The target was a DUF190 domain-containing protein from Sciscionella.

Target sequence: MDTGEPGTRASIHLHDDDRCHGKPLFSEIVHRAAGEGLTGATVLHGCEGYGTSGALHTERLVSSWERMPVEVVLIDRPDRIAAFLDRIGPLITGCPVVLSEVRILRGARPAE

Starting nanobody (VHH) binder, numbered sequentially along the chain: EVQLVESGGGLVQAGGSLRLSCVASGITSDSFALAWYRQPPGNERDWVATIGILIILYADSVKGRFTVSRDNAKNTLYLQMNSLEPEDTATYYCWDVDDEIWGQGTLVTVSS

Every structure and every effect on binding described here came from computational prediction, and none was measured.

## Round 1: positions 33 and 54

The change was p.Ala33Phe/p.Leu54Gly, and the binder's predicted hold on the target became far looser than that of the reference, the best design so far. No reliable pose emerged. In the reference, Ala33 in CDR1 rested against target Ala83, while Leu54 in CDR2 packed on target Asp86 and made a backbone hydrogen bond to it. Phenylalanine may have crowded the first site, or glycine may have left the second too flexible and bare.

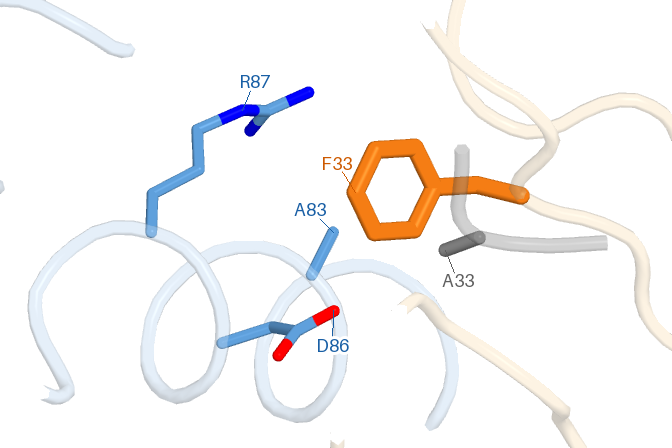
The p.Ala33Phe site with target Ala83, Asp86 and Arg87, showing the old side chain in gray, the new one in orange and target residues in blue. Dashes in these pictures mark polar contacts in a single prediction; the text follows the consensus of the predictions, so the two can differ.

## Round 2: positions 53 and 54

The interaction made by the p.Ile53Arg/p.Leu54Ile variant was predicted to keep about the strength of the reference, which stayed in place. Both CDR2 positions retained their backbone hydrogen bonds to target Asp86. Ile54 packed there as leucine had, whereas Arg53 gave up isoleucine's packing. Main-chain bonds can survive a change of side chain, which probably explained the tolerance.

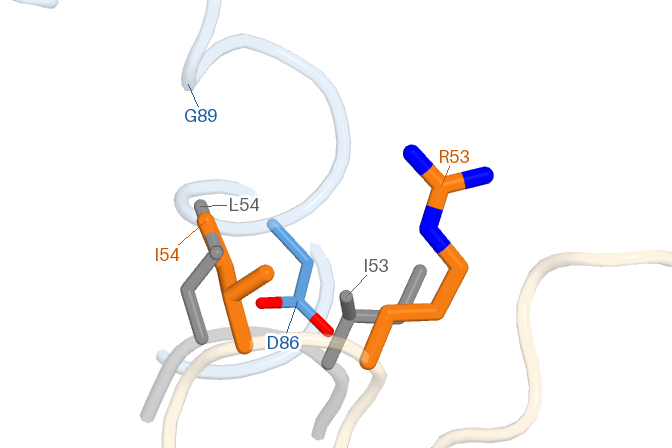
The p.Ile53Arg/p.Leu54Ile substitutions with target Asp86 and Gly89.

## Round 3: positions 53 and 57

Compared with the reference, the binder carrying p.Ile53His/p.Leu57Phe showed a large loss of predicted affinity. Ile53 had bonded to and packed on target Asp86, and Leu57, also in CDR2, had lain against target Pro78. Both substitutions introduced rigid rings, but the variant could not be placed with confidence, and their effects could not be separated.

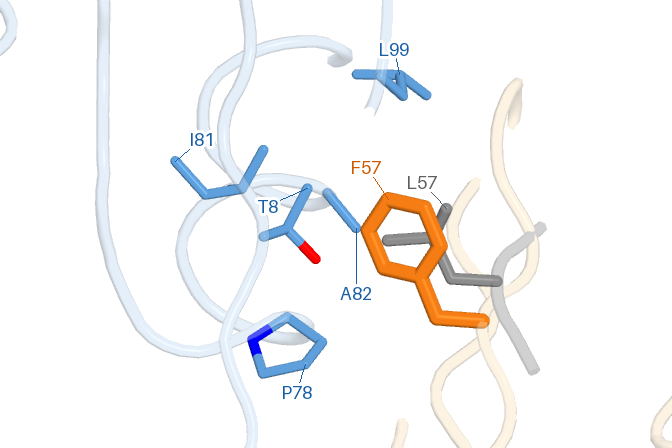
The p.Leu57Phe site with target Thr8, Pro78, Ile81, Ala82 and Leu99.

## Round 4: position 34

With p.Leu34Met, the modelled hold on the target was tighter, and the variant became the reference. Neither leucine nor methionine at this CDR1 position touched the target consistently, although binder Leu57 gained packing on target Thr8. This position usually points into the nanobody core, so flexible methionine may have acted indirectly by adjusting how the loops sat.

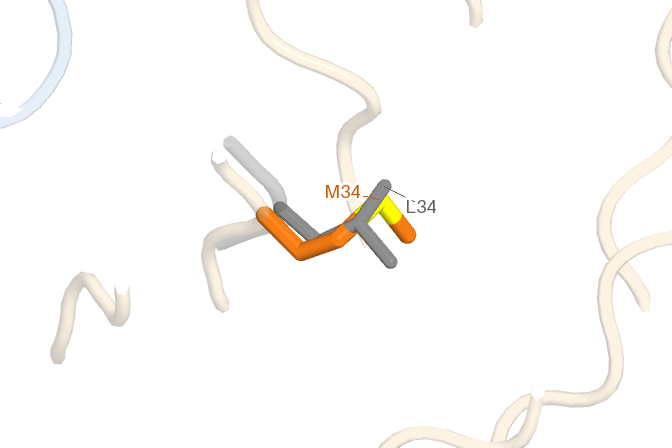
The p.Leu34Met site, with no target residue close enough to be drawn.

## Round 5: position 57

The p.Leu57Phe variant roughly matched the reference in computed strength and was not kept. Leucine had packed on target Thr8 and Pro78, and the larger ring also reached target Ala82 and Leu99. Binder Tyr37 gained a hydrogen bond to target Arg77, while binder Ile55 exchanged target Ala82 for Leu85. The added contacts brought no net benefit. This tolerance cast suspicion on His53, or the pairing, in round 3, although the reference had since changed.

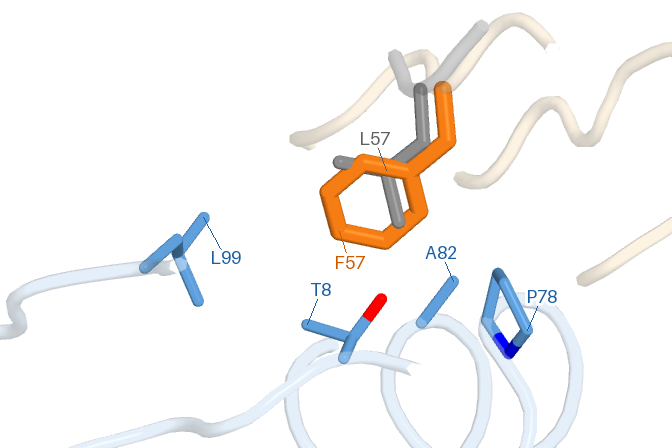
The p.Leu57Phe substitution with target Thr8, Pro78, Ala82 and Leu99.

## Round 6: position 97

The binder carrying p.Val97Tyr showed a steep fall in predicted affinity and had no dependable pose. Val97 in CDR3 had packed on Asp79, in a target helix. A space that suited a compact, branched side chain was probably too shallow for tyrosine's ring.

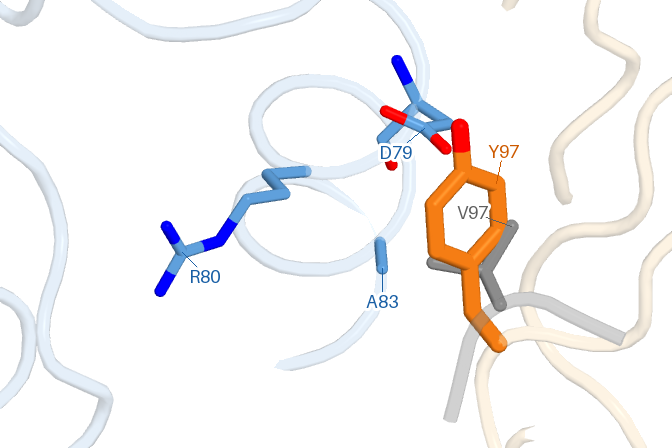
The p.Val97Tyr variant laid onto the earlier design's pose, with target Asp79, Arg80 and Ala83.

## Round 7: positions 32, 53, 95 and 97

The change was p.Phe32Asn/p.Ile53Lys/p.Trp95Lys/p.Val97Leu, and the predicted hold became much looser. The pose shifted. Asn32 lost phenylalanine's packing on target Asp86, and Lys53 kept only the backbone bond there. In CDR3, Lys95 lost tryptophan's hydrogen bond to target Asp79, while Leu97 lay on target Ala83 instead of Asp79. Binder Ala33 and Thr50 also lost their packing, and new contacts by binder Trp47, Ile55 and Leu57 evidently did not compensate. No single substitution could be blamed.

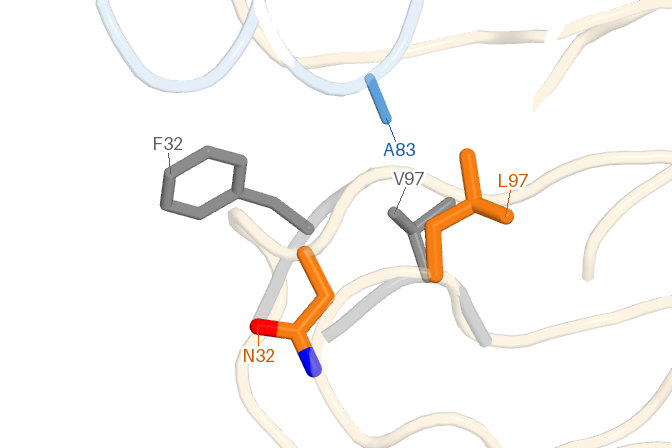
The p.Phe32Asn/p.Val97Leu substitutions with target Ala83, the old binder laid onto the new pose.

## Round 8: position 55

The interaction made by the p.Ile55Val variant gained predicted strength, making it the new reference. Valine, shorter by one carbon, preserved this CDR2 position's hydrophobic packing on target Ala82 and Leu99. The gains lay elsewhere, at the target's C-terminus: binder Tyr37 and Trp102 met Ala111, and binder Trp95 met Glu112. The smaller side chain may have let the whole binder settle more favorably.

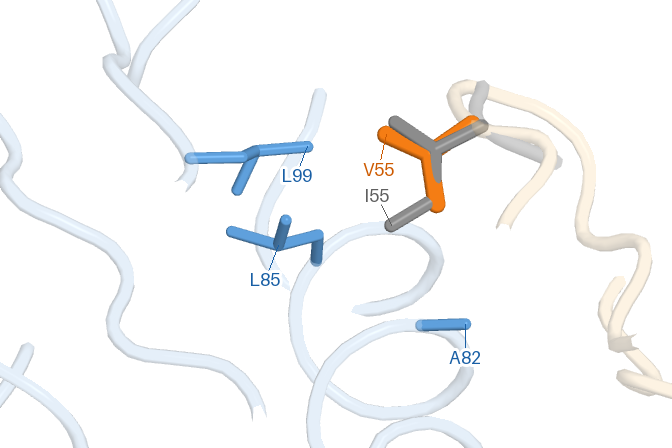
The p.Ile55Val substitution with target Ala82, Leu85 and Leu99.

## Round 9: positions 31, 58, 95 and 98

Against the reference, p.Ser31Gly/p.Tyr58Trp/p.Trp95Gln/p.Asp98Asn brought a large loss of modelled affinity and left the pose uncertain. Ser31 had only grazed target Asp86 and Arg87, and Tyr58 target Glu101. The CDR3 residues had done more, with Trp95 packing on target Glu112 and Asp98 forming a salt bridge with target Arg87. Removing that ring and that charge was a plausible cause, though neither was tested alone.

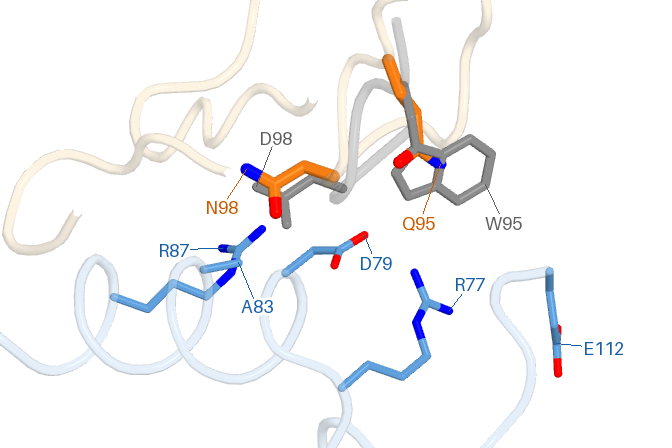
The p.Trp95Gln/p.Asp98Asn sites with target Arg77, Asp79, Ala83, Arg87 and Glu112.

## Round 10: positions 33, 35, 50 and 54

With p.Ala33Thr/p.Ala35Asp/p.Thr50Leu/p.Leu54Arg, the computed hold was far looser, and no convincing complex formed. Ala33 had packed on target Ala83, Ala35 had skimmed target Asp79, and Thr50 had packed on and hydrogen-bonded to that aspartate. Leu54 had lain on target Leu85 while bonding to Asp86 through the backbone. Crowding, repulsion between binder Asp35 and target Asp79, or a charge against target Leu85 could each have contributed.

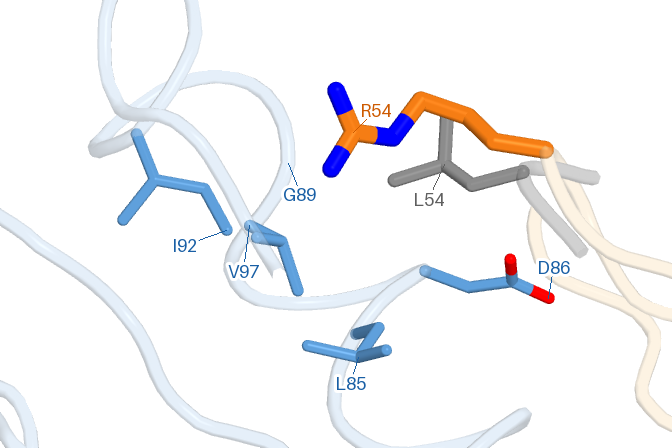
The p.Leu54Arg site with target Leu85, Asp86, Gly89, Ile92 and Val97, the variant laid onto the earlier design's pose.

## Round 11: position 57

The p.Leu57Lys variant lost much of the reference's predicted strength and could not be reliably positioned. Leu57 had covered target Thr8 and Pro78. Since phenylalanine had been tolerated here, the difficulty was probably charge rather than size, as an ammonium group is costly to bury against a largely nonpolar patch.

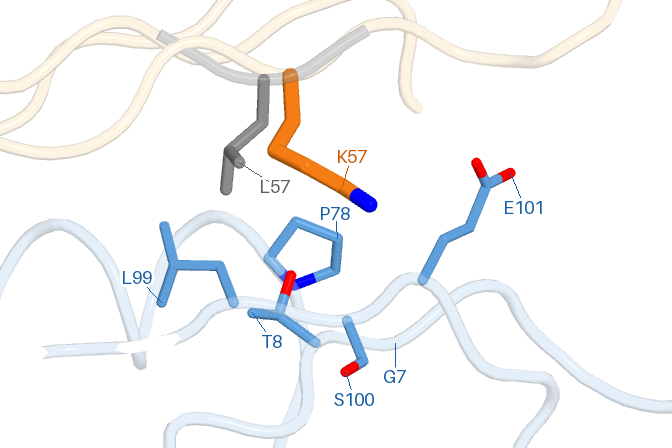
The p.Leu57Lys site with nearby target residues including Thr8, Pro78, Leu99 and Glu101.

## Round 12: position 32

The binder carrying p.Phe32Arg showed essentially no change in predicted affinity, and the reference stood. Both side chains at this CDR1 position merely brushed target Asp86. Arginine formed no salt bridge there, suggesting that the site was too peripheral for an opposite charge to help.

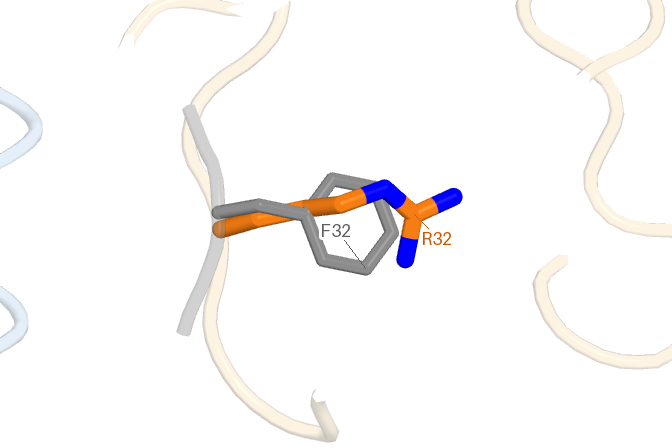
The p.Phe32Arg site, with no target residue near enough to be drawn.

## Round 13: positions 32 and 53

The change was p.Phe32Tyr/p.Ile53Lys, and the modelled hold became tighter, so both substitutions were carried forward. Tyr32 grazed target Asp86 as phenylalanine had, and Lys53 kept isoleucine's backbone bond and packing on that residue. The unchanged contacts did not explain the gain. Lysine's charge or tyrosine's hydroxyl may have suited the acidic surroundings, although arginine at either position had brought no evident benefit.

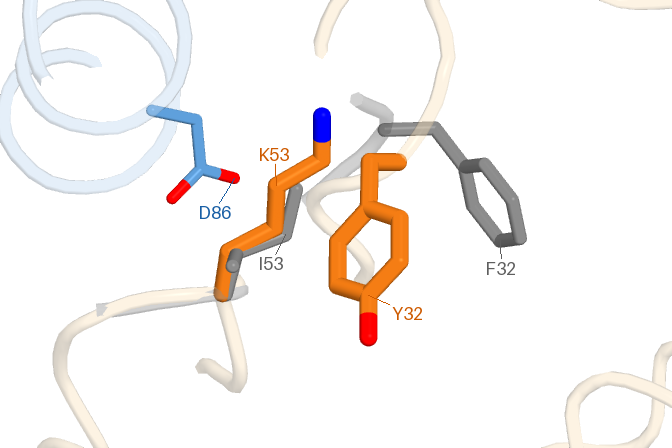
The p.Phe32Tyr/p.Ile53Lys substitutions with target Asp86.

## Round 14: positions 54, 58, 97 and 98

The interaction made by p.Leu54Asn/p.Tyr58Ser/p.Val97Ile/p.Asp98Glu was predicted to be far weaker than the reference's, with no settled pose. Leu54 had packed on target Leu85, Val97 on target Asp79 and Ala83, and Asp98 had paired with target Arg87, while Tyr58 had hardly reached target Glu101. Polar asparagine may have spoiled the hydrophobic contact, or the longer CDR3 side chains may have fitted poorly.

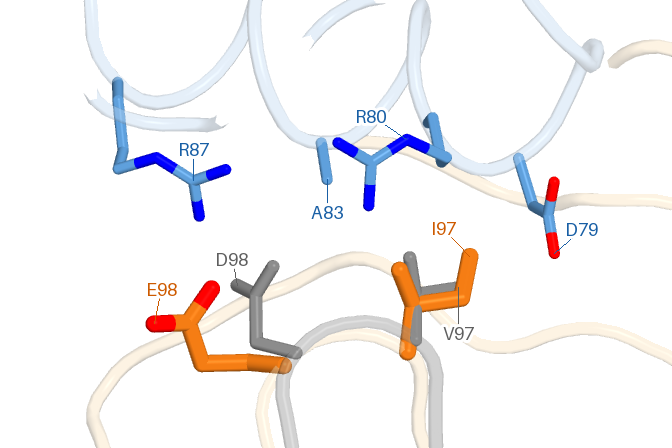
The p.Val97Ile/p.Asp98Glu sites with target Asp79, Arg80, Ala83 and Arg87, the variant laid onto the earlier design's pose.

## Round 15: positions 32, 58, 95 and 98

Relative to the reference, the binder carrying p.Tyr32Phe/p.Tyr58Phe/p.Trp95Gln/p.Asp98Glu showed a loss of computed affinity. Positions 32 and 58 remained marginal contacts, and Glu98 preserved the salt bridge to target Arg87. Gln95, however, scarcely reached target Asp79, to which tryptophan had donated a hydrogen bond, and binder Val97 slipped off target Ala83. Losing the indole was the likeliest cause, though it was not isolated.

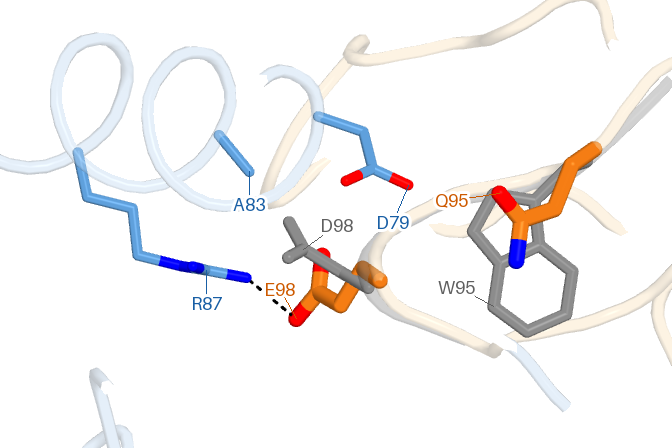
The p.Trp95Gln/p.Asp98Glu substitutions with target Asp79, Ala83 and Arg87.

## Round 16: position 50

With p.Thr50Lys, the predicted hold was much looser, and no trustworthy pose was found. Thr50 in CDR2 had packed directly on target Asp79. Lysine offered a complementary charge, but its long side chain probably had no room in so close a fit.

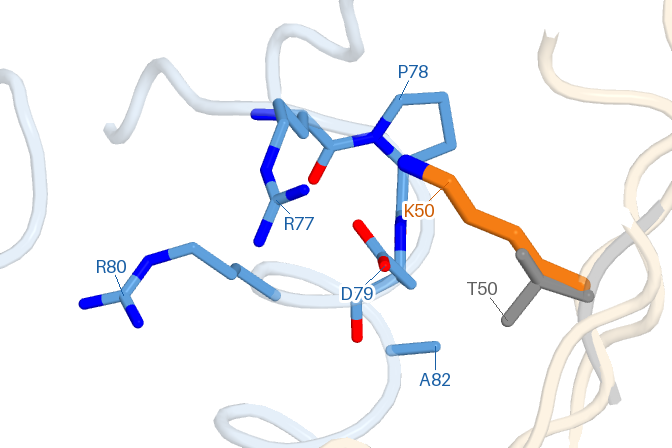
The p.Thr50Lys variant laid onto the earlier design's pose, with target Arg77, Pro78, Asp79, Arg80 and Ala82.

## Round 17: positions 32, 54, 98 and 100

The p.Tyr32Phe/p.Leu54Asn/p.Asp98Pro/p.Glu100Pro variant fell far below the reference in modelled strength, and its placement was unresolved. Tyr32 had been peripheral and Glu100 had made no lasting contact. The substitutions did, however, remove the leucine on target Leu85 and the charge paired with target Arg87, and the prolines may also have distorted CDR3.

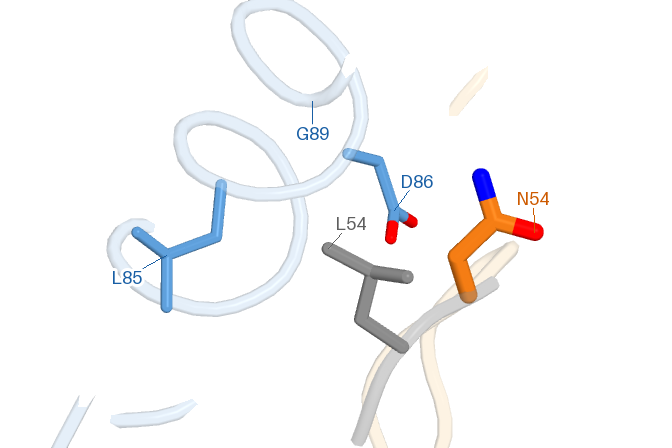
The p.Leu54Asn site with target Leu85, Asp86 and Gly89.

## Round 18: position 53

The binder carrying p.Lys53Val showed lower predicted affinity than the reference. Valine kept both the backbone bond and the packing on target Asp86, but binder Val97 lost contact with target Ala83. Lysine's reach or charge therefore seemed useful, consistent with a share in the gain of round 13.

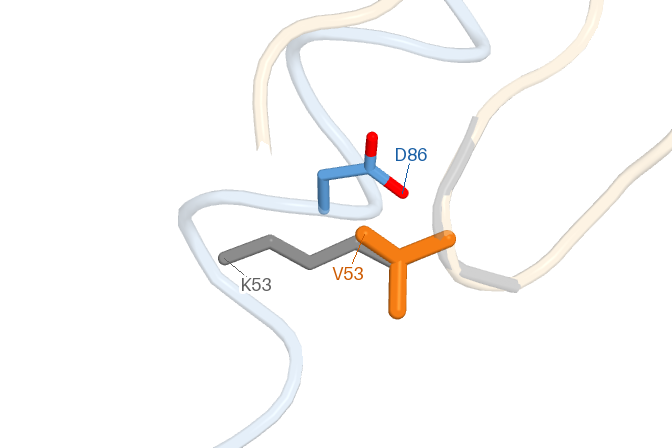
The p.Lys53Val substitution with target Asp86.

## Round 19: positions 28, 29, 50 and 99

The change was p.Thr28Asp/p.Ser29Ala/p.Thr50Ala/p.Asp99Arg, and the predicted hold became tighter, so the variant replaced the reference. Positions 28 and 29 in CDR1 and 99 in CDR3 made no steady target contact before or after. Ala50 packed on target Asp79 as threonine had, while binder Ala35 now packed there too and binder Val97 reached target Arg80. The smaller residue at position 50 may have allowed a closer approach, but the credit belonged to the set.

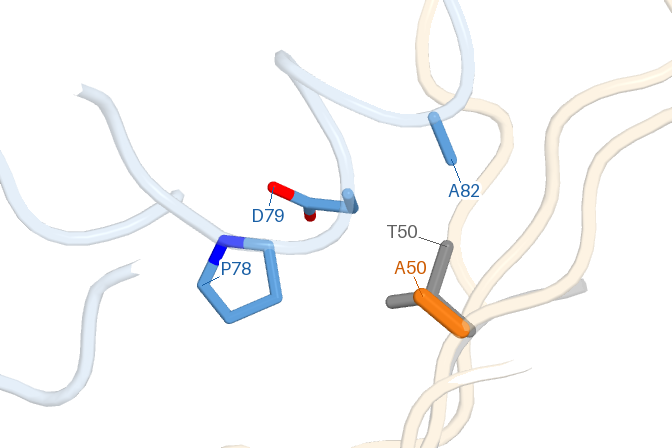
The p.Thr50Ala substitution with target Pro78, Asp79 and Ala82.

## The resulting design

The round 19 variant was the best overall, with a confidently modelled interface and far stronger predicted binding than the starting design. It carried p.Thr28Asp/p.Ser29Ala/p.Phe32Tyr/p.Leu34Met/p.Thr50Ala/p.Ile53Lys/p.Ile55Val/p.Asp99Arg.

Final sequence: EVQLVESGGGLVQAGGSLRLSCVASGIDADSYAMAWYRQPPGNERDWVAAIGKLVILYADSVKGRFTVSRDNAKNTLYLQMNSLEPEDTATYYCWDVDREIWGQGTLVTVSS

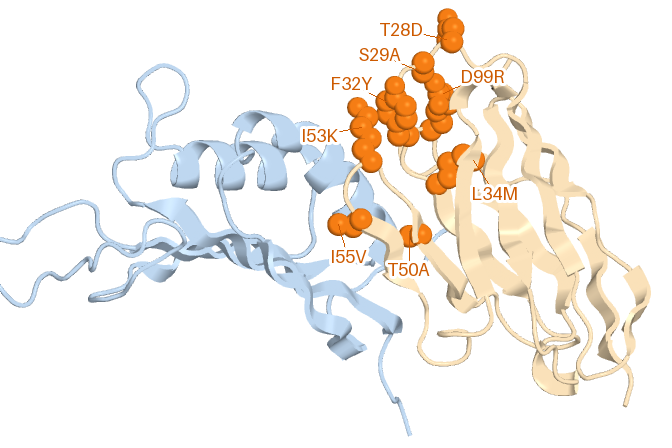
The whole final complex, with the target in pale blue, the binder in pale orange and side chains that differ from the start as orange spheres.

## What the predictions favored

The predictions favored a close fit along the target's helical surface from Pro78 to Arg87. Target Asp79 was central, accepting hydrogen bonds from binder Tyr37 and Trp95, with small residues at binder positions 33, 35 and 50 and compact Val97 fitted around it and target Ala83. Target Asp86 was held by backbone bonds from binder positions 53 and 54, with lysine preferred to valine at 53.

Nonpolar side chains suited the rest of CDR2: Leu54 on target Leu85, Val55 on target Ala82 and Leu99, and leucine or phenylalanine at 57 on target Pro78. Framework Trp47 covered target Pro6 and Pro78, while binder Tyr37, Trp95 and Trp102 engaged the target's C-terminus. Salt bridges joined binder Asp98 to target Arg87 and binder Lys63 to target Glu101.

The clearest things to avoid were lysine at binder positions 50 and 57 and tyrosine at 97. Replacing Trp95, putting glycine or a polar residue at 54, or removing the charge at 98 also accompanied predicted losses, though only in combinations. Overall, the predictions favored modest adjustments that kept these contacts over added bulk at the center of the interface.